Designing a minibinder for a CopG-like ribbon-helix-helix protein

A lone phenylalanine is the only aromatic residue in this binding site, where it sits on a helix among leucines, isoleucines and valines. The target is a CopG-like ribbon-helix-helix domain-containing protein from Cyanophyceae.

Target sequence: MWDDPMELQEMADNERLSVLIPSDLKQEFETLCKVERRSMSAQVVLLIERAVEEAKKQGQIPSEQQTK

The starting binder is a helical miniprotein of 79 residues: SIEEEIKKLEKQEKELRKMVAGASDEIKFKYVEFAVLVRIAKAFLENAEKNGTSSDPIIQALINQANPDYGIIMEKLKS

Backbone model:
């Protein structure tokens, strides 16, 4: 049994963010990551980036793009 | 209200976990994406509480990403 199956340490590479994931969900997430050919940490980063991008489009988070 | 939204999503995740048993890979992968989004949002909330700061924009963004996934999964399960 891994020491902390409910915590995804890889998520906190940039900043310390402890994500507690049940082992059942972690295994299924790992399967999804294999299909997508990504690591679990890369997939989480992708999910966060997509959420942030959508928020920028809706004006919830400042976006630097736009007015040009 | 963010705490309430996350609690709602956690309840929905538990229900969906049971409902997607035996479902197609497409449905299961969408559920996994939803469930992980909920866990990430909760992690940001807990981190903000610990540090005495606010991550409301990112947490709300994660919630807004998860909410449509719930509807998509429910629609696919009905068909």
């Amino acid at each position: 049994m891994w020491d902390d199956p409910m915590e995804l340490q890889e998520m906190a590479d940039n900043e310390r963010l402890s994500v507690l994931i049940p082992s059942d969900l972690k295994q299924e997430f790992e399967t999804l990551c294999k299909v997508e050919r990504r690591s679990m940490s890369a997939q989480v980063v992708l999910l966060i980036e997509r959420a942030v991008e959508e928020a920028k489009k809706q004006g919830q988070i400042p976006s630097e793009q736009q007015t040009k | 209200s963010i705490e309430e939204e996350i609690k709602k999503l956690e309840k929905q995740e538990k229900e969906l976990r049971k409902m997607v048993a035996g479902a197609s890979d497409e449905i299961k992968f969408k559920y996994v994406e939803f469930a992980v989004l909920v866990r990430i949002a909760k992690a940001f909330l807990e981190n903000a509480e610990k540090n005495g700061t606010s991550s409301d924009p990112i947490i709300q963004a994660l919630i807004n990403q998860a909410n449509p996934d719930y509807g998509i999964i429910m629609e696919k399960l009905k068909s």

Every structure and binding verdict here comes from computation, with no experiment behind it. Each design is built on and compared with the best so far, which I call the reference.

The first design changes A to P at position 35 and R to K at 39, in binder helix 2, and A to V at 61, in helix 3. A35 touches target L25, R39 target I21 and P22, and A61 target A51. In this mutant, predicted binding is greatly diminished. No reliable complex emerges. Proline may disrupt the helix, but its effect cannot be separated from the others.

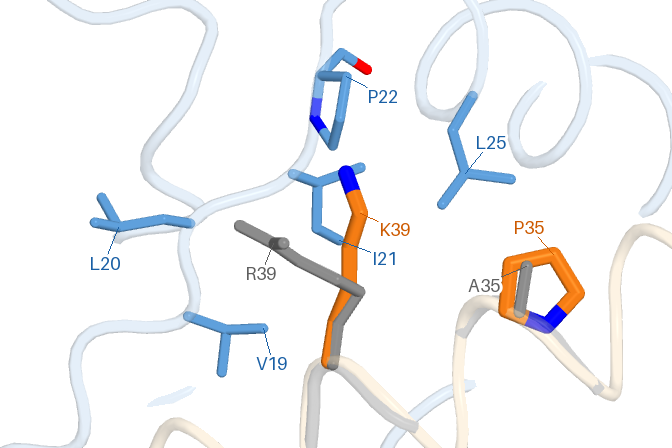
R to K at 39 and A to P at 35, overlaid on the reference pose, with old side chains gray, new ones orange and target residues, including I21, P22 and L25, blue. Only one of the repeated predictions is pictured each time, with dashes for its possible hydrogen bonds; only those that persist from model to model count as bonds in the text.

Next is R to H at position 39 alone, replacing the arginine that rests on target I21 and P22. The variant is predicted to perform on par with the reference. Histidine keeps target P22 and hydrogen bonds to the backbone of target L20, perhaps an even trade for the I21 contact. Ties like this are not carried forward.

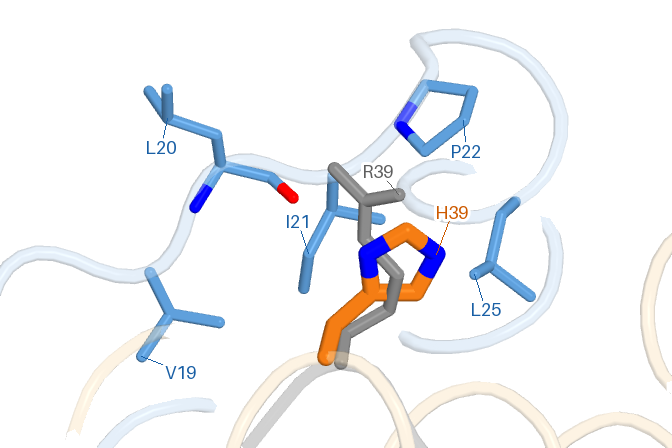
R to H at 39, near target L20, I21 and P22.

The third design combines V to M at position 32, N to V at 47 and P to K at 57. V32 lies against target E28 and the phenylalanine, F29, while N47 grazes target L17 and P57 meets target I61. The result is a far looser predicted binder, with no dependable pose. Methionine may crowd a snug spot, though any of the three could be responsible.

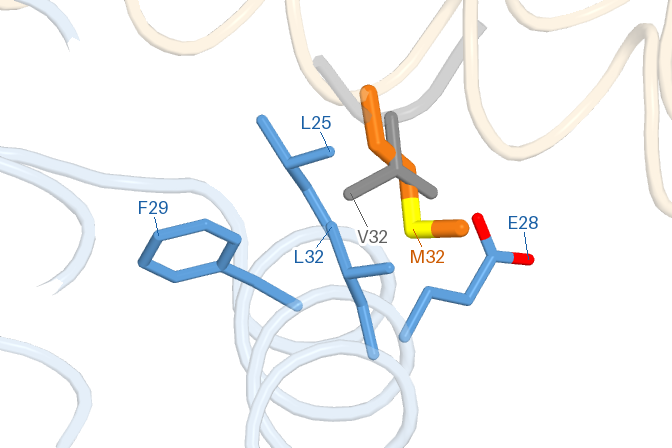
V to M at 32, near target E28, F29 and L32.

E to A at position 75 alters a helix 3 residue with no steady target contact. Think of it as neutral for predicted binding. Alanine finds no partner either, which probably explains the tie.

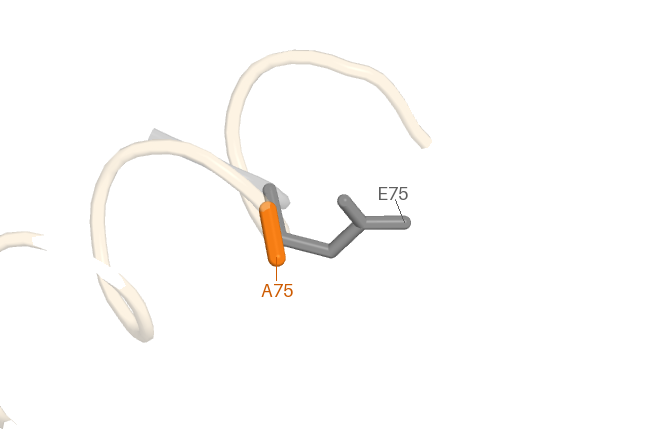
E to A at 75, with no target residue close enough to draw.

A to S at position 43 concerns the spot where helix 2 meets L17 and V19 of the target's strand. The computed call is neutral. Serine keeps both contacts and hydrogen bonds to the backbone of target S18, which may only repay the cost of taking its hydroxyl out of water.

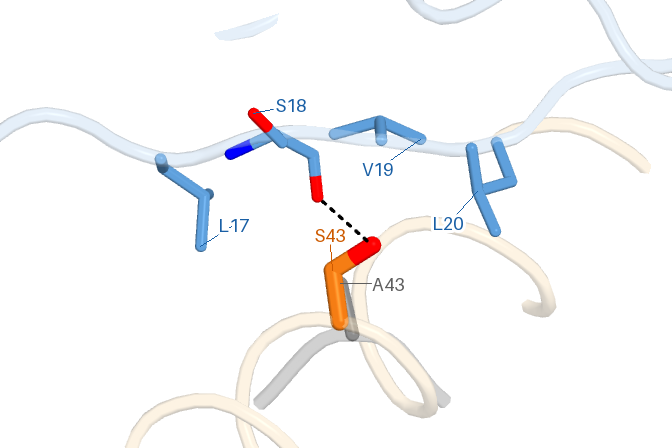
A to S at 43, near target L17, S18 and V19.

A to R at position 61 replaces an alanine facing target A51. Predicted binding is sharply diminished, and the binder cannot be placed with confidence. A long, charged side chain probably fits poorly where two helices approach this closely.

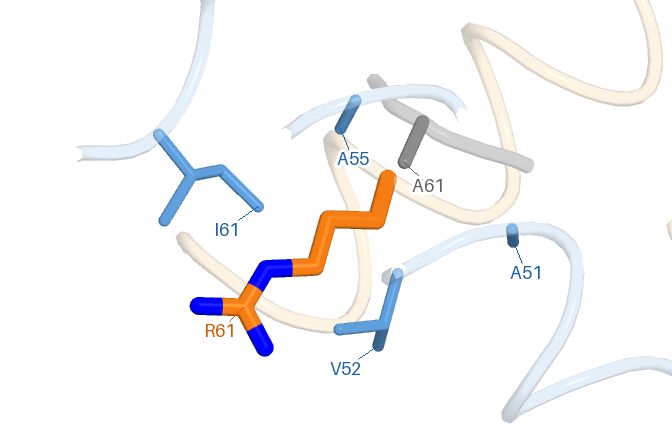
A to R at 61, near target A51, V52 and A55.

Next door, L to F at position 62 changes a residue nestled against target I48 and A51. This variant is predicted to perform worse than the reference. Phenylalanine touches the same partners, so the contacts do not explain the drop; the rigid ring may fit less well.

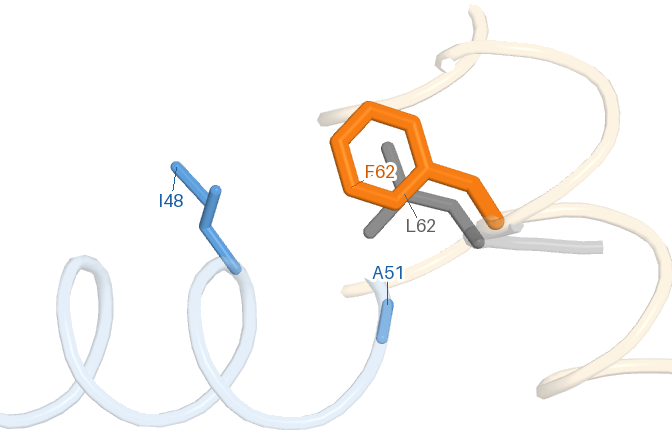
L to F at 62, near target I48 and A51.

The eighth design has Y to M at position 31, R to N at 39 and Q to A at 65. Y31 brushes target E28, R39 lies on target I21 and P22, and Q65 meets target A51. The modelled binder is about as tight as the reference. M31 and A65 keep the old contacts, while N39 only skims its surroundings. Binder I40 loses target L47 and binder L62 loses target A51, and it is unclear why these losses cost so little.

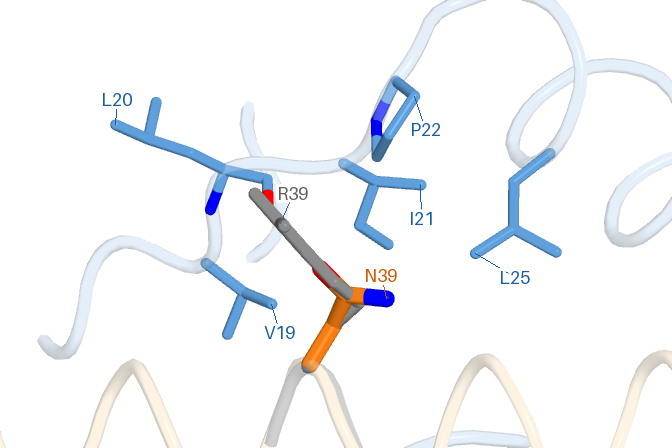
R to N at 39, near target I21, P22 and L25.

A to K at position 43 again replaces the alanine on target L17 and V19. Count this as a downgrade to predicted binding. Lysine touches target S18 and V19 and bonds to the S18 backbone, but gives up L17. Binder V36, R39 and I40 also lose target L25, I21 and L47, respectively. Since serine is tolerated, lysine's length may be nudging helix 2 away.

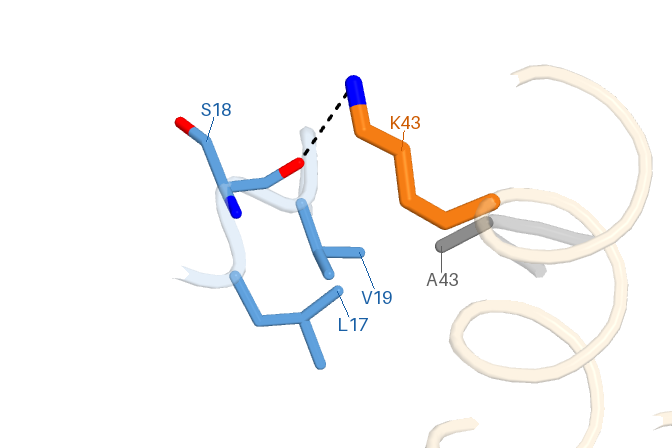
A to K at 43, near target L17, S18 and V19.

The tenth design makes V to A at position 32, E to D at 33 and A to G at 43. V32 contacts target E28 and F29, E33 touches target L47 and forms a salt bridge with target R50, and A43 sits on the target's strand. The computed call is strongly unfavorable, with no convincing complex. Shortening all three side chains may remove too much packing at once.

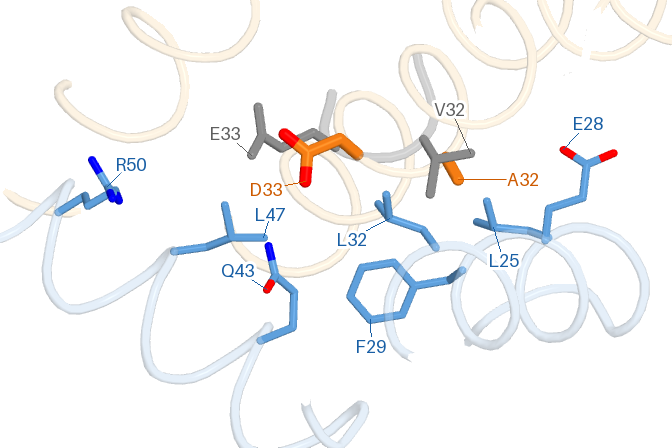
V to A at 32 and E to D at 33, near target E28, F29, L47 and R50.

Now take V to M at position 36, R to H at 39 and A to G at 43. V36 touches target L25, F29 and L47, R39 target I21 and P22, and A43 target L17 and V19. Predicted binding is preserved. Methionine exchanges target L47 for I21, histidine adds its bond to the target L20 backbone, and glycine hardly reaches the strand. Gains and losses could be cancelling. Glycine's acceptance here suggests that positions 32 and 33 contribute to the previous result.

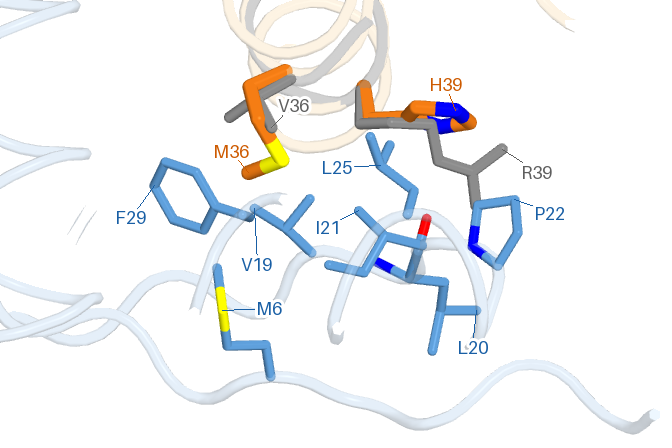
V to M at 36 and R to H at 39, near target L20, I21, L25 and F29.

The twelfth design brings A to I at position 43, F to W at 44 and N to H at 64. A43 meets target L17 and V19, F44 spans target L17 and I48, and N64 hydrogen bonds to target Q60. The variant is predicted to perform far worse than the reference and has no trustworthy pose. Two enlarged neighbors may overfill the space by the strand, although replacing N64 could also matter.

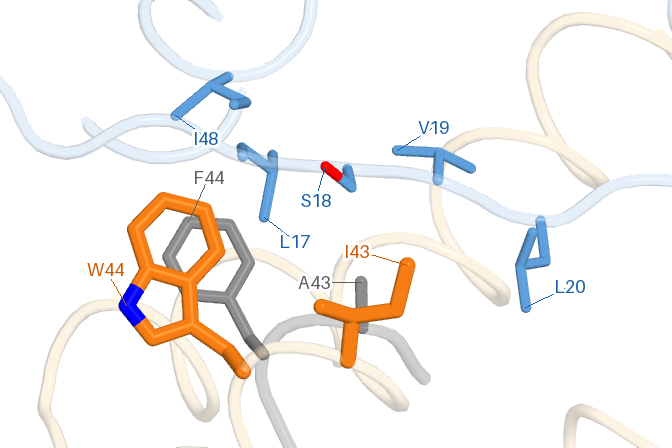
A to I at 43 and F to W at 44, near target L17, V19 and I48.

Then come V to M at position 36, N to Q at 47 and Q to Y at 65. V36 lies on target L25, F29 and L47, N47 grazes target L17, and Q65 touches target A51. The result is a tighter predicted binder, and it becomes the reference with all three replacements. M36 covers target I21, L25 and F29, Q47 remains marginal, and Y65 stretches across target R50, A51 and E54. Binder N64 gains packing against target Q60, while binder R39 loses target I21 and binder A61 loses target A51. Tyrosine's broad face is a plausible contributor, but no design isolates it.

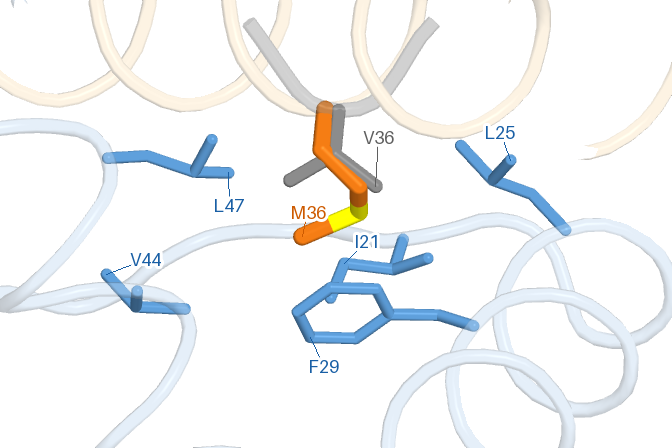
V to M at 36, near target I21, L25, F29 and L47.

On this reference, P to K at position 68 replaces a helix 3 proline with no lasting target contact. Think of it as an upgrade to predicted binding, and it is carried forward. Lysine forms a salt bridge with target E54. Binder R17 also pairs with target E28, while binder N64 loses its added packing. The charge pairing probably helps, and removing a proline may also steady the helix.

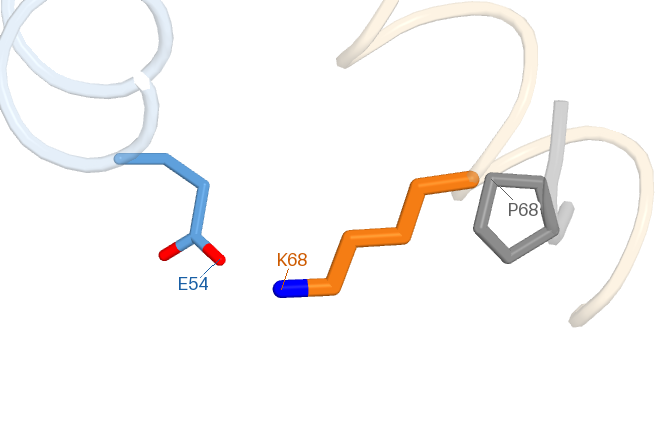
P to K at 68, near target E54.

I to D at position 2 changes a helix 1 residue that has no regular partner on the target. The computed call is neutral. Aspartate makes no steady contact either, so the position seems to lie outside the interface.

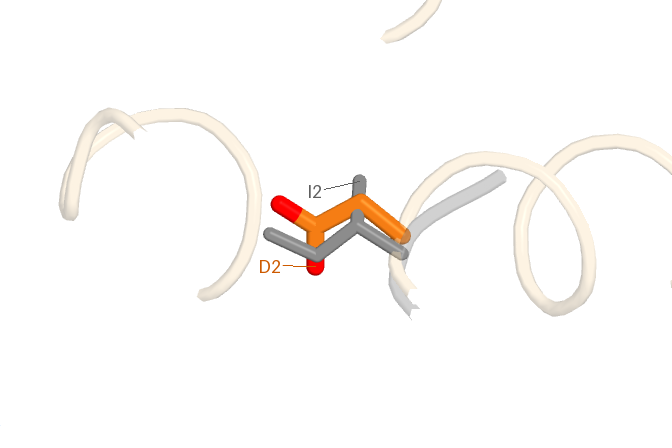
I to D at 2, with no target residue close enough to draw.

R to H at position 39 returns, with the arginine now touching only target P22. Predicted binding is preserved, so arginine stays. Histidine contacts target I21 and P22 and bonds to the target L20 backbone, yet these extra contacts bring no evident advantage.

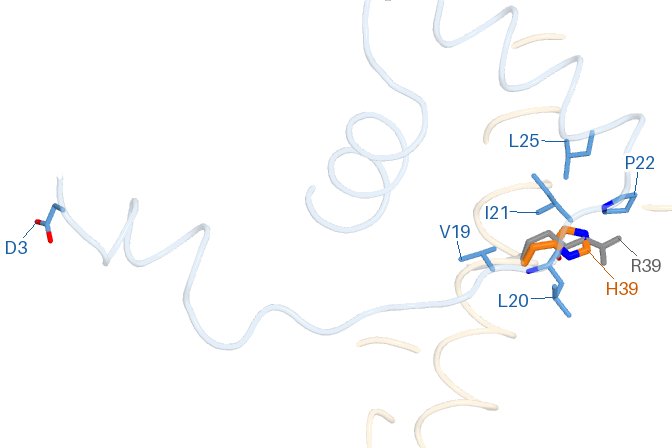
R to H at 39, near target L20, I21 and P22.

M to E at position 36 replaces the methionine covering target I21, L25 and F29. The variant is predicted to perform far worse than the reference, and no credible pose remains. The likely cause is the cost of burying a carboxylate among hydrophobic residues that accept both valine and methionine.

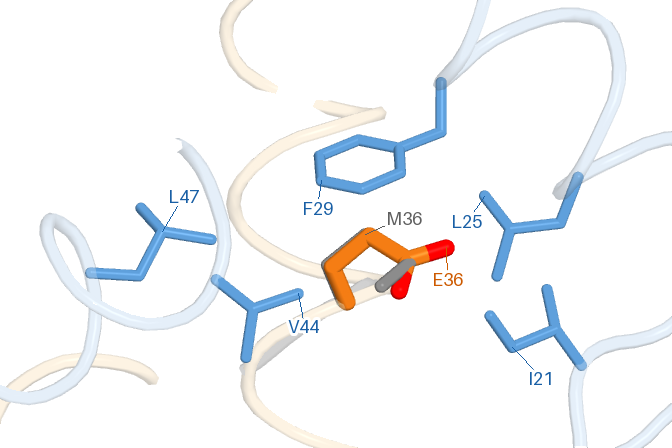
M to E at 36, overlaid on the reference pose near target I21, L25 and F29.

The best design overall is the fourteenth, carrying M36, Q47, Y65 and K68. Its predicted binding is far better than the start's, and its interface is confidently modelled.

Final sequence: SIEEEIKKLEKQEKELRKMVAGASDEIKFKYVEFAMLVRIAKAFLEQAEKNGTSSDPIIQALINYANKDYGIIMEKLKS

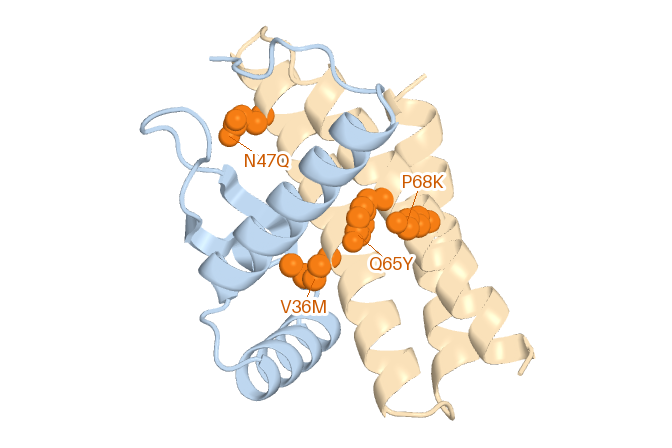
The final complex, with the target pale blue, the binder pale orange and side chains that differ from the start as orange spheres.

For this target, the predictions favor a hydrophobic face on binder helix 2. Binder F29 covers target T31, L32 and V35; binder V32, A35 and M36 cover the patch around target L25 and F29; and binder I40 and F44 meet at target I48. Position 36 should stay nonpolar. Position 43 does best small, as alanine or serine, while 39 accepts arginine or histidine about equally.

On helix 3, the predictions favor a small residue at 61 and leucine over phenylalanine at 62, both facing target A51. They also favor lysine at 68, opposite target E54, and tyrosine at 65, at least in company with M36 and Q47. They argue against a negative charge at 36 and long, charged side chains at 43 or 61. With less certainty, since these replacements come in groups, they also discourage proline at 35, shortening 32 and 33 together, and enlarging 43 and 44 together.